# Fitting an antibody to a helical surface of a TIGR03757 protein

How can one set of antibody loops serve a surface that is both oily and charged? On this TIGR03757 family integrating conjugative element protein from Pseudomonadota, a mostly helical site mixes leucines and alanines with glutamates and an arginine. Burying the former is favorable, while stripping water from the latter has a cost.

Target sequence: MLVVTDSRHPVQAPAGVRIIELDQATRIEVELAAHLPADPQQAAALVRQRLHDGGEALQRRIGHAYQGVADAWGLGIAKIPAVVVDRRYVVYGEPDVPRAVARINAYRSTQP

Starting antibody Fv: VH: QVQLQQPGAELVKPGASVKLSCKASGYTFTFYNIHWVKQRPGHGLEWIGEIMLVFGLGNYNEKIQKKATLTADKSSSTAFMQLSSLTSEDSAVYYCARAFWYQYLNVWGAGTTVTVSS VL: DILLTQSPAILSVSPGERVSFSCRASQSVGNDLHWYQQRTNGSPRLLIKYASRSESGIPSRFSGSGSGTDFTLSINSVESEDIANYYCQQSKSSTYTFGSGTKLEIK

This is the structural model for those sequences.
Amino acid sequence: MLVVTDSRHPVQAPAGVRIIELDQATRIEVELAAHLPADPQQAAALVRQRLHDGGEALQRRIGHAYQGVADAWGLGIAKIPAVVVDRRYVVYGEPDVPRAVARINAYRSTQP
Amino acid sequence: QVQLQQPGAELVKPGASVKLSCKASGYTFTFYNIHWVKQRPGHGLEWIGEIMLVFGLGNYNEKIQKKATLTADKSSSTAFMQLSSLTSEDSAVYYCARAFWYQYLNVWGAGTTVTVSS
Amino acid sequence: DILLTQSPAILSVSPGERVSFSCRASQSVGNDLHWYQQRTNGSPRLLIKYASRSESGIPSRFSGSGSGTDFTLSINSVESEDIANYYCQQSKSSTYTFGSGTKLEIK
């Protein structure tokens, strides 16, 4: 099970549920680009220094954020918030994740 | 599959400019940086620079800053390098290569051979 | 600029022998040192990243070691397909640099 949303659409989810925030990569990028000098070479050097200071942990966080965007696209997510079960059942517009799951389970119980 | 496609050859006259292309496919173009590397016949590899697409920042080898200009077109997933005021010293193979941020260069184009002759 | 010195310029070995390529940096690059193979008329190919991590799909006979200023690429049993130029490259500085290369020849 996973949830697709962004920082402007908070959800109520149990602990351990994967939450993809579609704007997380952009927020990290804005922080890395904060207060850059006007000179492009110095700006690039400062960004590199910030990335080095964050180490592989920061680069993995950015990579996971990008993977989240790619995964949401691959699932065909059209709206947020979205609750996805078994990569095929989706409920849109329900920020209460247990309630969205209950709706999915009710639908599945009517299936042969 | 991840690919960087470059035209094979360019024949140009001294004093002219040339714009080399590097078309990316198989991945999200803006999540990676594109680097350019020069190799003269019988010589090693020389780093020209990179374009950091996420930030819109170019970073150049200082020794060649006024020779090369790096740009990109996001709508066509294509990176460009313009070489100006060409001389025989600019005759080389020019590679584009991809890196995640400032990391290693894990995907390379086949290279474009630029020949500057009258 | 961080200068990378590769030695020797040419290595000549017999098939099946172990070979080592040296790369020395003019200042510490930590582990930000990577190795590439370039066959005649080919593009460079990443072999080893971060001094010692093999890239996916690279034969296990290739390995890397070192940190700081002294780095080694090794092939534990050279094959004829390994005839190529080998380059080290550092990504510690905002200006990337490559070593001058070592050509591997088979006797």
């Amino acid at each position: 099970m996973l949830v697709v949303t962004d920082s402007r659409h908070p959800v109520q989810a149990p602990a351990g549920v994967r939450i993809i925030e579609l704007d997380q990569a952009t927020r990290i990028e804005v922080e890395l680009a904060a207060h850059l000098p006007a000179d492009p070479q110095q700006a690039a050097a400062l960004v590199r220094q910030r990335l080095h200071d964050g180490g592989e942990a920061l680069q993995r966080r950015i990579g996971h954020a990008y993977q989240g965007v790619a995964d949401a696209w691959g699932l065909g997510i059209a709206k947020i918030p979205a609750v996805v079960v078994d990569r095929r059942y989706v409920v849109y517009g329900e920020p209460d994740v247990p309630r969205a799951v209950a709706r999915i389970n009710a639908y599945r119980s009517t299936q042969p | 599959q991840v690919q960087l496609q470059q035209p094979g050859a360019e024949l140009v006259k001294p004093g002219a400019s040339v714009k080399l292309s590097c078309k990316a496919s198989g991945y999200t173009f803006t999540f990676y940086n594109i680097h350019w590397v020069k190799q003269r016949p019988g010589h090693g590899l020389e780093w020209i620079g990179e374009i950091m697409l996420v930030f819109g920042l170019g970073n150049y080898n200082e020794k060649i800053q006024k020779k090369a200009t790096l740009t990109a077109d996001k709508s066509s997933s294509t990176a460009f390098m313009q070489l100006s005021s060409l001389t025989s010293e600019d005759s080389a193979v020019y590679y584009c290569a991809r890196a995640f941020w400032y990391q290693y260069l894990n995907v390379w184009g086949a290279g474009t051979t630029v020949t500057v002759s009258s | 600029d961080i200068l990378l010195t590769q030695s020797p310029a040419i290595l000549s070995v017999s098939p099946g022998e172990r070979v080592s390529f040296s790369c020395r940096a003019s200042q510490s690059v930590g582990n930000d040192l990577h190795w590439y193979q370039q066959r005649t008329n080919g593009s460079p190919r990443l072999l080893i990243k971060y001094a010692s991590r093999s890239e996916s799909g690279i034969p296990s006979r290739f390995s890397g070691s070192g940190s700081g200023t002294d780095f080694t690429l090794s092939i534990n049993s050279v094959e004829s397909e390994d005839i190529a130029n080998y380059y080290c490259q550092q990504s510690k500085s905002s200006t990337y640099t490559f070593g001058s290369g070592t050509k591997l020849e088979i006797k």

Nothing here was measured, and all structures and outcomes are computational predictions. Numbering is sequential along each chain. Antibody residues carry VH or VL, and all others are the target's. Each variant is compared with the parent, the best design so far.

## CDR-H3 and the surrounding loops

What does VH F100W + Y102R do, when VH Phe100 lies against Ile62 and Tyr66, and VH Tyr102 spans Arg48, Leu51, His52 and Gln59? Computed binding goes down, and the complex cannot be placed reliably. Extra bulk or a positive charge near Arg48 could be responsible.

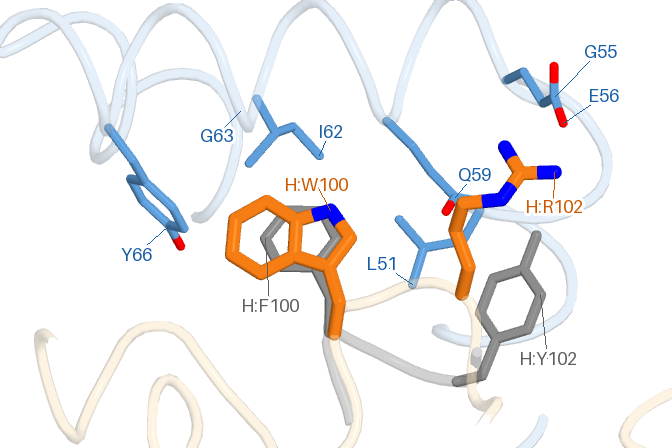
VH F100W + Y102R is overlaid on the parent's pose near Leu51, Gln59, Ile62 and Tyr66, with old side chains gray, new ones orange and target residues blue. Each close-up shows one of several predicted models, with close polar atoms joined by dashes; only those that persist from model to model count as bonds in the text.

VH Phe31 touches Tyr66, and the backbone of VL Ser91 hydrogen-bonds to Arg48, so what follows from VH F31H + VL S91R? The prediction hardly moves. Histidine keeps the Tyr66 contact, while the new arginine only grazes Arg48, suggesting that the lost bond is dispensable.

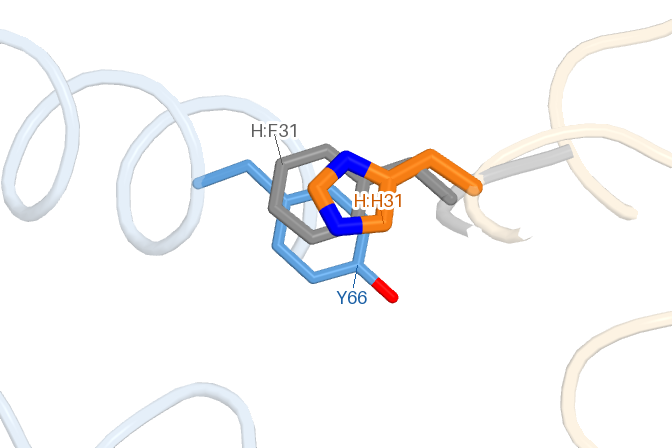
VH F31H is shown beside Tyr66.

How does VH V54S + VL D32L fare, with VH Val54 resting on Glu29 and VL Asp32 skimming His52? It is predicted to bind worse, with no dependable pose. Trading a carboxylate for leucine beside a histidine may hurt, but the mutations cannot be separated.

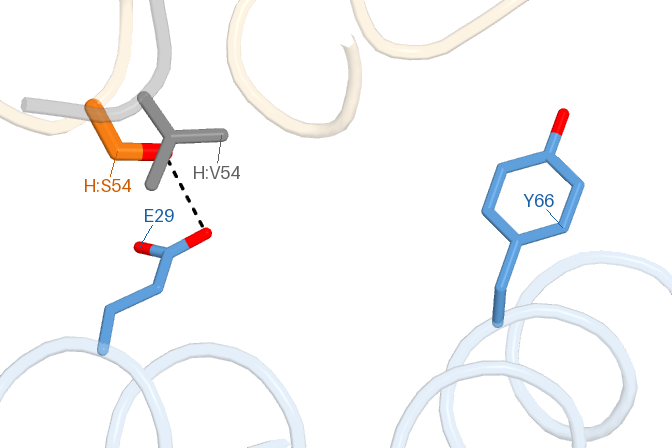
VH V54S appears with Glu29 and Tyr66.

What about VH G58R + VL S91E, which replaces a glycine on the fringe of Pro40 and Gln41 and revisits the serine bonded to Arg48? Computed binding stays level. The arginine remains peripheral, and the glutamate's new hydrogen bond to His52 may be offset by the loss of one between VH Gln103 and Gln59.

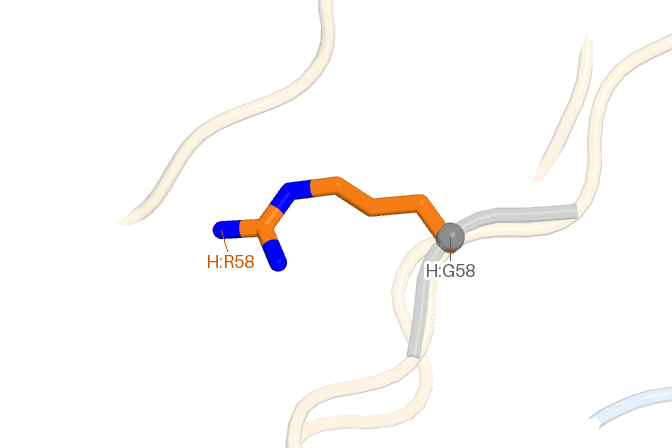
VH G58R is shown with no target residue near enough to draw.

VH Trp101 covers Leu32, Leu51, Ile62 and Tyr66, and VH Phe31 also meets Tyr66; what comes of VH F31H + W101Q? The predicted effect is positive, and this becomes the parent. Histidine holds Tyr66, while glutamine lies against Gln59. F31H appeared in a neutral pair, which hints at W101Q as the cause, though the contacts do not explain why less hydrophobic coverage should help.

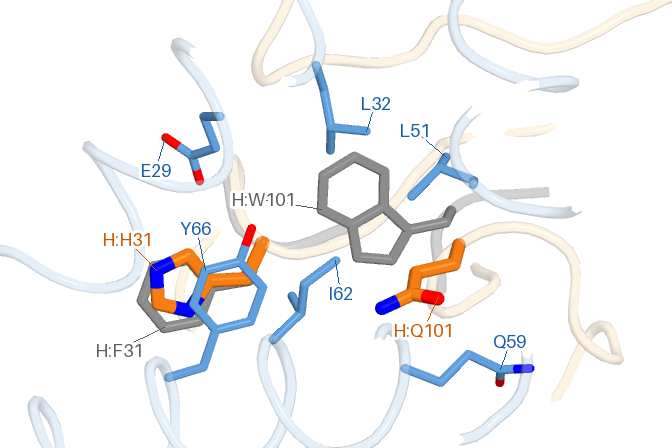
VH F31H + W101Q is shown among Leu32, Leu51, Gln59, Ile62 and Tyr66.

## Around Arg48 and Gln59

Where does VH N59D + VL S93P lead, given that VH Asn59 brushes Gln41, Ala44 and Arg48, and the VL Ser93 backbone bonds to Arg48? There is no clear predicted change. Aspartate forms a salt bridge with Arg48, and proline keeps the backbone bond while touching Gln49 and His52. The bridge may only just repay the cost of shedding water.

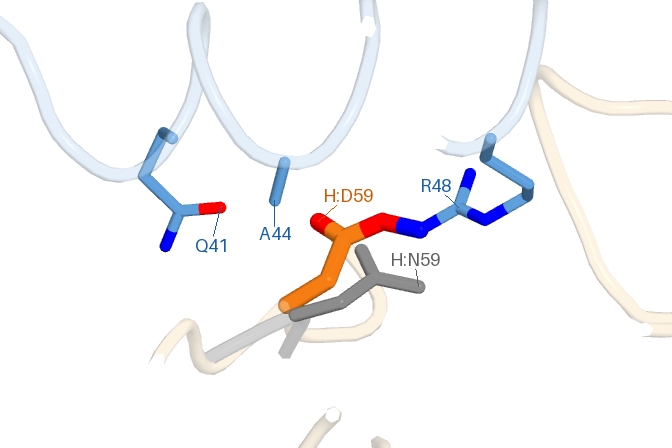
VH N59D faces Gln41, Ala44 and Arg48.

What happens with VH Q103P + VL S94N, when VH Gln103 hydrogen-bonds to Gln59 and VL Ser94 just reaches Arg48? Computed binding goes up, and both mutations are kept. Asparagine bonds to the Ala45 backbone and leans on Arg48. Proline makes little contact but may reshape CDR-H3, since VH Gln101 gains Ile62 while VH Tyr102 leaves Leu51 and His52.

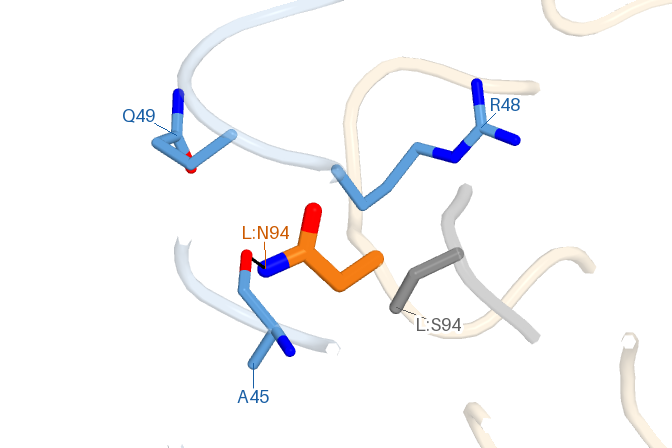
VL S94N is shown with Ala45, Arg48 and Gln49.

## CDR-H2 and its light-chain partners

VH Met52 now lies on Val47 and Arg48, and VH Val54 on Glu29, so how does VH M52L + V54G compare? The predicted effect is neutral. Leucine supplies similar nonpolar contact at Ala44 and Val47, and glycine nearly lets go of Glu29. The valine thus seems expendable, casting suspicion on VL D32L in the earlier pair.

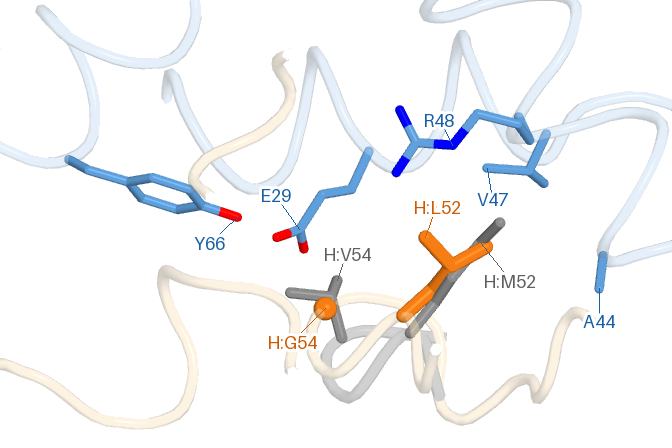
VH M52L + V54G appears with Glu29, Ala44, Val47 and Arg48.

What of VH N59D + VL Y50W, changing the asparagine near Arg48 and a tyrosine that touches Glu56 and hydrogen-bonds to Gln59? The result is a predicted loss. The Arg48 salt bridge forms again, but tryptophan scarcely reaches either of tyrosine's partners, and backbone-mediated bonds to Gln41 and Ala45 disappear. Since N59D was tolerated in another pair, Y50W is the likelier cause.

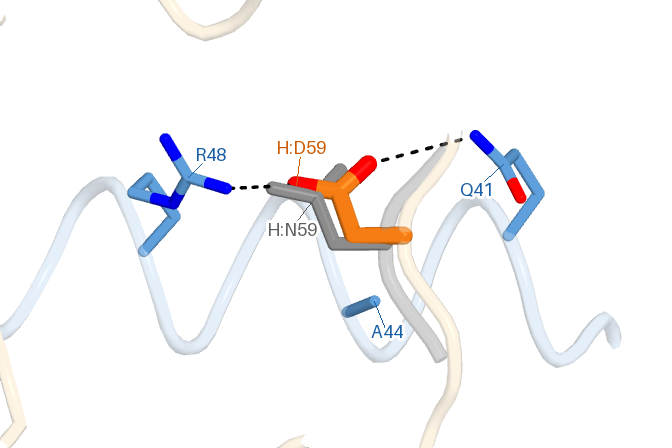
VH N59D is drawn beside Gln41, Ala44 and Arg48.

VH Phe55 nestles among Glu29, Leu32, Ala33 and Val47, VH Leu57 covers Ala43 and Ala44, and VL Asn94 bonds to Ala45; what does VH F55N + VH L57K + VL N94Q bring? Computed binding drops steeply, leaving no trustworthy pose. Polar side chains probably suit this largely nonpolar patch poorly, though the longer glutamine may contribute.

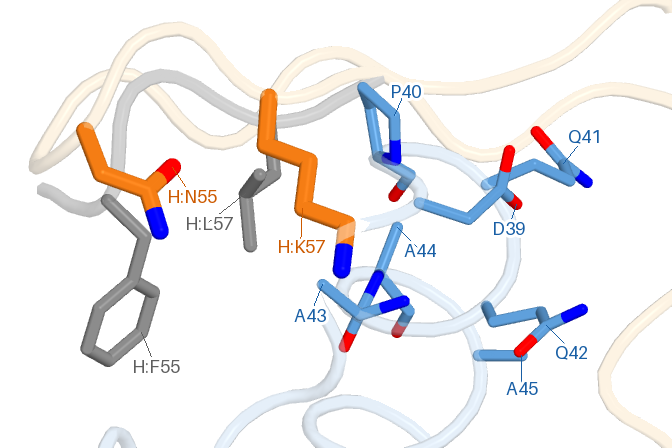
VH F55N + L57K is overlaid on the parent's pose near Pro40, Ala43 and Ala44.

How do VH L57F + VL Y50F play out, replacing the leucine over Ala43 and Ala44 and the tyrosine at Glu56 and Gln59? This variant is predicted to bind far worse. VH Phe57 extends to Leu36 and Pro40, but VH Phe55 loses Glu29, perhaps nudged by its larger neighbor. VL Phe50 loses Glu56 and lacks the hydroxyl to bond to Gln59.

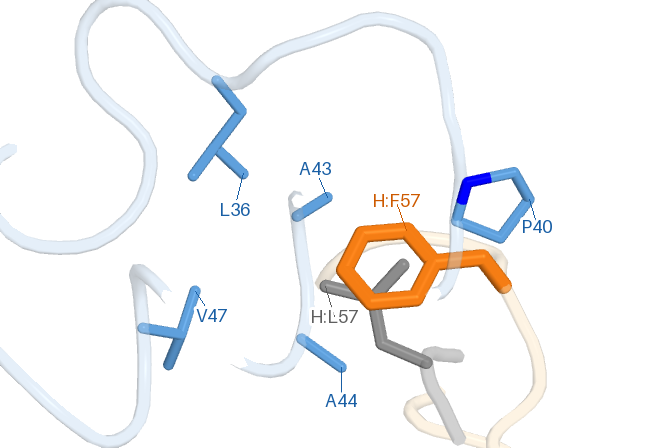
VH L57F is shown among Leu36, Pro40, Ala43, Ala44 and Val47.

## The span from Glu29 to Tyr66

VH Tyr102 rests on Gln59 and VL Tyr96 hydrogen-bonds to Arg48, so what is the effect of VH Y102M + VL Y96F? Computed binding holds steady. Methionine lies along Gly55 and Gln59, and phenylalanine against Arg48, suggesting that neither hydroxyl is essential. The VL Tyr50 bond to Gln59 also goes, so that bond alone is unlikely to explain the earlier losses.

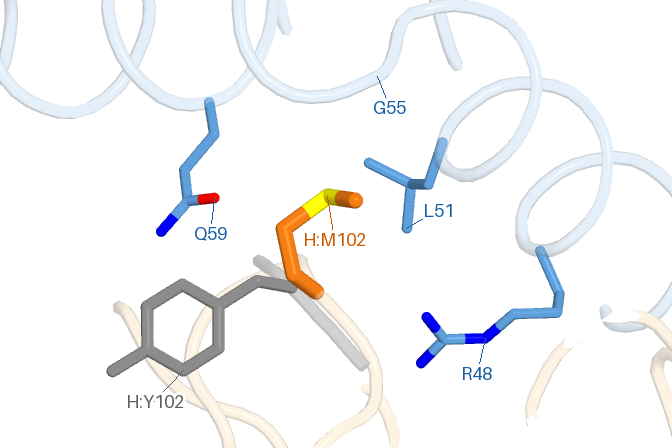
VH Y102M appears with Arg48, Leu51, Gly55 and Gln59.

What follows VH E50L + VH F55W + VL N94I, which alters a glutamate salt-bridged to Arg48, the ring at Leu32 and Val47, and the asparagine bonded to Ala45? A large predicted loss follows, with no settled pose. Arg48 may be left among nonpolar groups without its counter-charge, and tryptophan may overfill its patch.

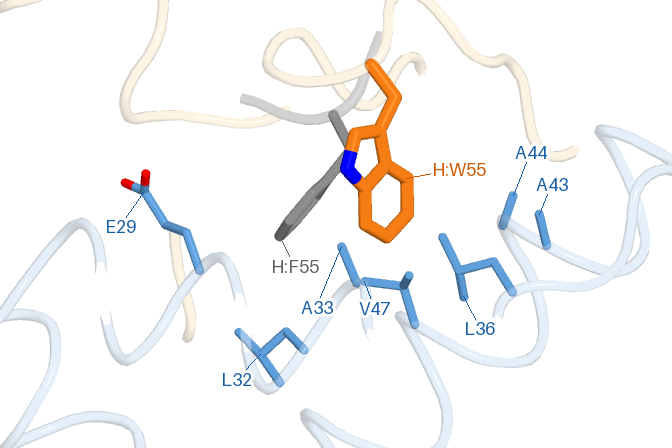
VH F55W is overlaid on the parent's pose near Glu29, Leu32, Ala33 and Val47.

VH Thr28 has no lasting contact, VH Phe100 covers Ile62, Gly63 and Tyr66, and VL Asn94 bonds to Ala45; how does VH T28D + VH F100M + VL N94D do? The predicted effect is negative. VH Asp28 reaches Trp73, but methionine retains only Tyr66, and VL Asp94 cannot donate the side-chain bond to Ala45. New CDR-H1 contacts apparently fail to compensate.

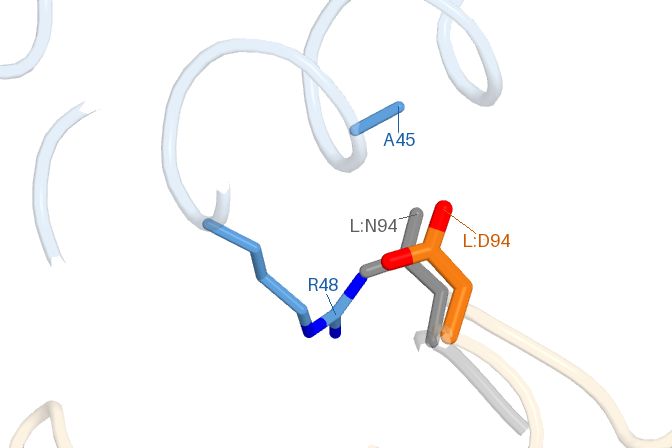
VL N94D is shown by Ala45 and Arg48, with the parent overlaid on the variant's pose.

What about VH N33Y + F55Y + L57M, changing an asparagine at the edge of Arg48 and the residues covering Leu32, Val47 and the nearby alanines? Computed binding falls sharply, and the pose is uncertain. A buried hydroxyl at VH position 55 or crowding near Arg48 could explain it.

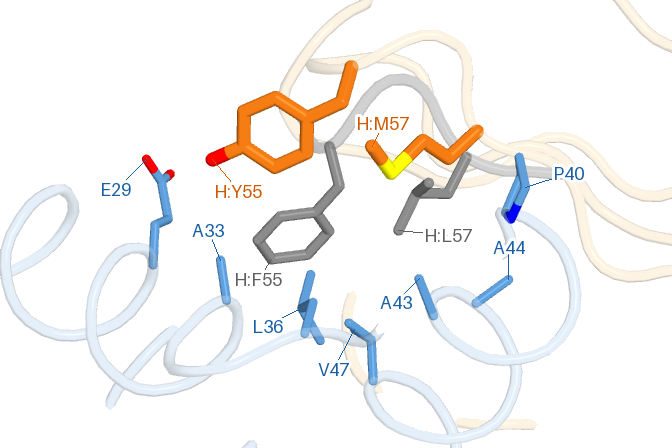
VH F55Y + L57M is overlaid on the parent's pose near Ala33, Leu36, Ala43 and Val47.

VH Glu50 pairs with Arg48, VH Gly58 skirts Pro40, Gln41 and Ala44, and VH Pro103 brushes Arg48 and Gln59; where does VH E50R + G58Y + P103Y land? It is predicted to bind much worse and has no reliable placement. Charge reversal probably repels Arg48, and the added rings may not fit.

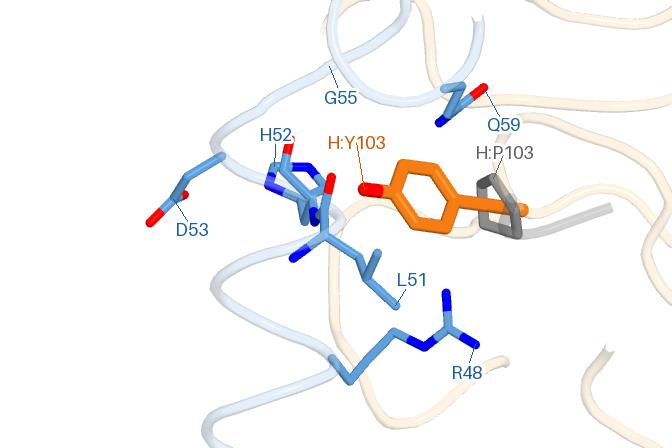
VH P103Y is overlaid on the parent's pose near Arg48, Leu51, His52 and Gln59.

What does VH G58A + VL K92H + VL Y96D do, with that glycine still peripheral, VL Lys92 grazing His52 and VL Tyr96 bonded to Arg48? It gives a predicted gain and becomes the parent. VL Asp96 forms a salt bridge with Arg48, VL His92 hydrogen-bonds to His52, and alanine stays at the margin. Better polar pairing plausibly outweighs the loss of VL Asn94's Ala45 bond and Arg48 contact.

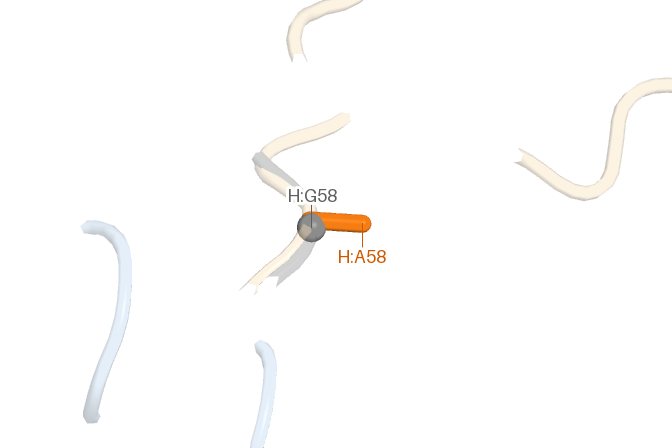
VH G58A is shown without target residues, as none lies close enough.

VH Phe100 now spans Gln59, Ile62, Gly63 and Tyr66, and VL Tyr50 lies on Glu56, so what results from VH F100V + VL Y50G? The predicted effect is strongly negative. Neither replacement keeps a steady contact, presumably because both are too short to reach the helix.

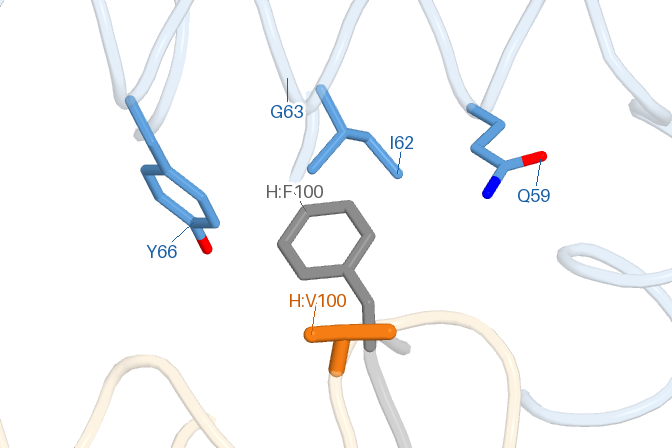
VH F100V is drawn with Gln59, Ile62, Gly63 and Tyr66.

## What this surface asks of a binder

The best design carries VH F31H + G58A + W101Q + Q103P and VL K92H + S94N + Y96D. It is predicted to bind far better than the start, with moderate confidence in the modelled interface.

Final sequence: VH: QVQLQQPGAELVKPGASVKLSCKASGYTFTHYNIHWVKQRPGHGLEWIGEIMLVFGLANYNEKIQKKATLTADKSSSTAFMQLSSLTSEDSAVYYCARAFQYPYLNVWGAGTTVTVSS VL: DILLTQSPAILSVSPGERVSFSCRASQSVGNDLHWYQQRTNGSPRLLIKYASRSESGIPSRFSGSGSGTDFTLSINSVESEDIANYYCQQSHSNTDTFGSGTKLEIK

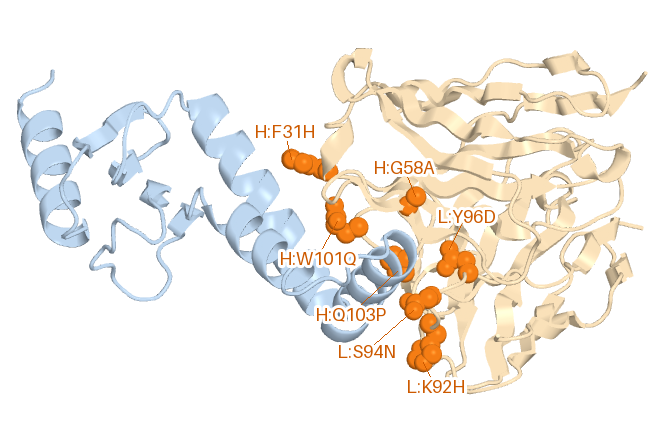
The final complex shows the target in pale blue, the antibody in pale orange and the mutated side chains as orange spheres.

The predictions favor carboxylates at VH Glu50 and VL Asp96 around Arg48, hydrogen-bonding partners for His52 at VL Asp32 and VL His92, and VL Arg53 opposite Glu56. They favor well-sized nonpolar side chains: VH Phe55 at Leu32 and Val47, VH Leu57 over Ala43 and Ala44, and VH Phe100 against Ile62 and Tyr66. VL Tyr50 appears worth keeping, and glutamine suffices at VH position 101. VH positions 31 and 54 and VL position 91 look more forgiving.

The predictions argue against removing or reversing the charge of VH Glu50, putting polar or bulkier groups at VH positions 55 and 57, and resizing VH Phe100. These mutations always came with others, so each lesson is an inference. Added contacts alone do not guarantee a predicted gain.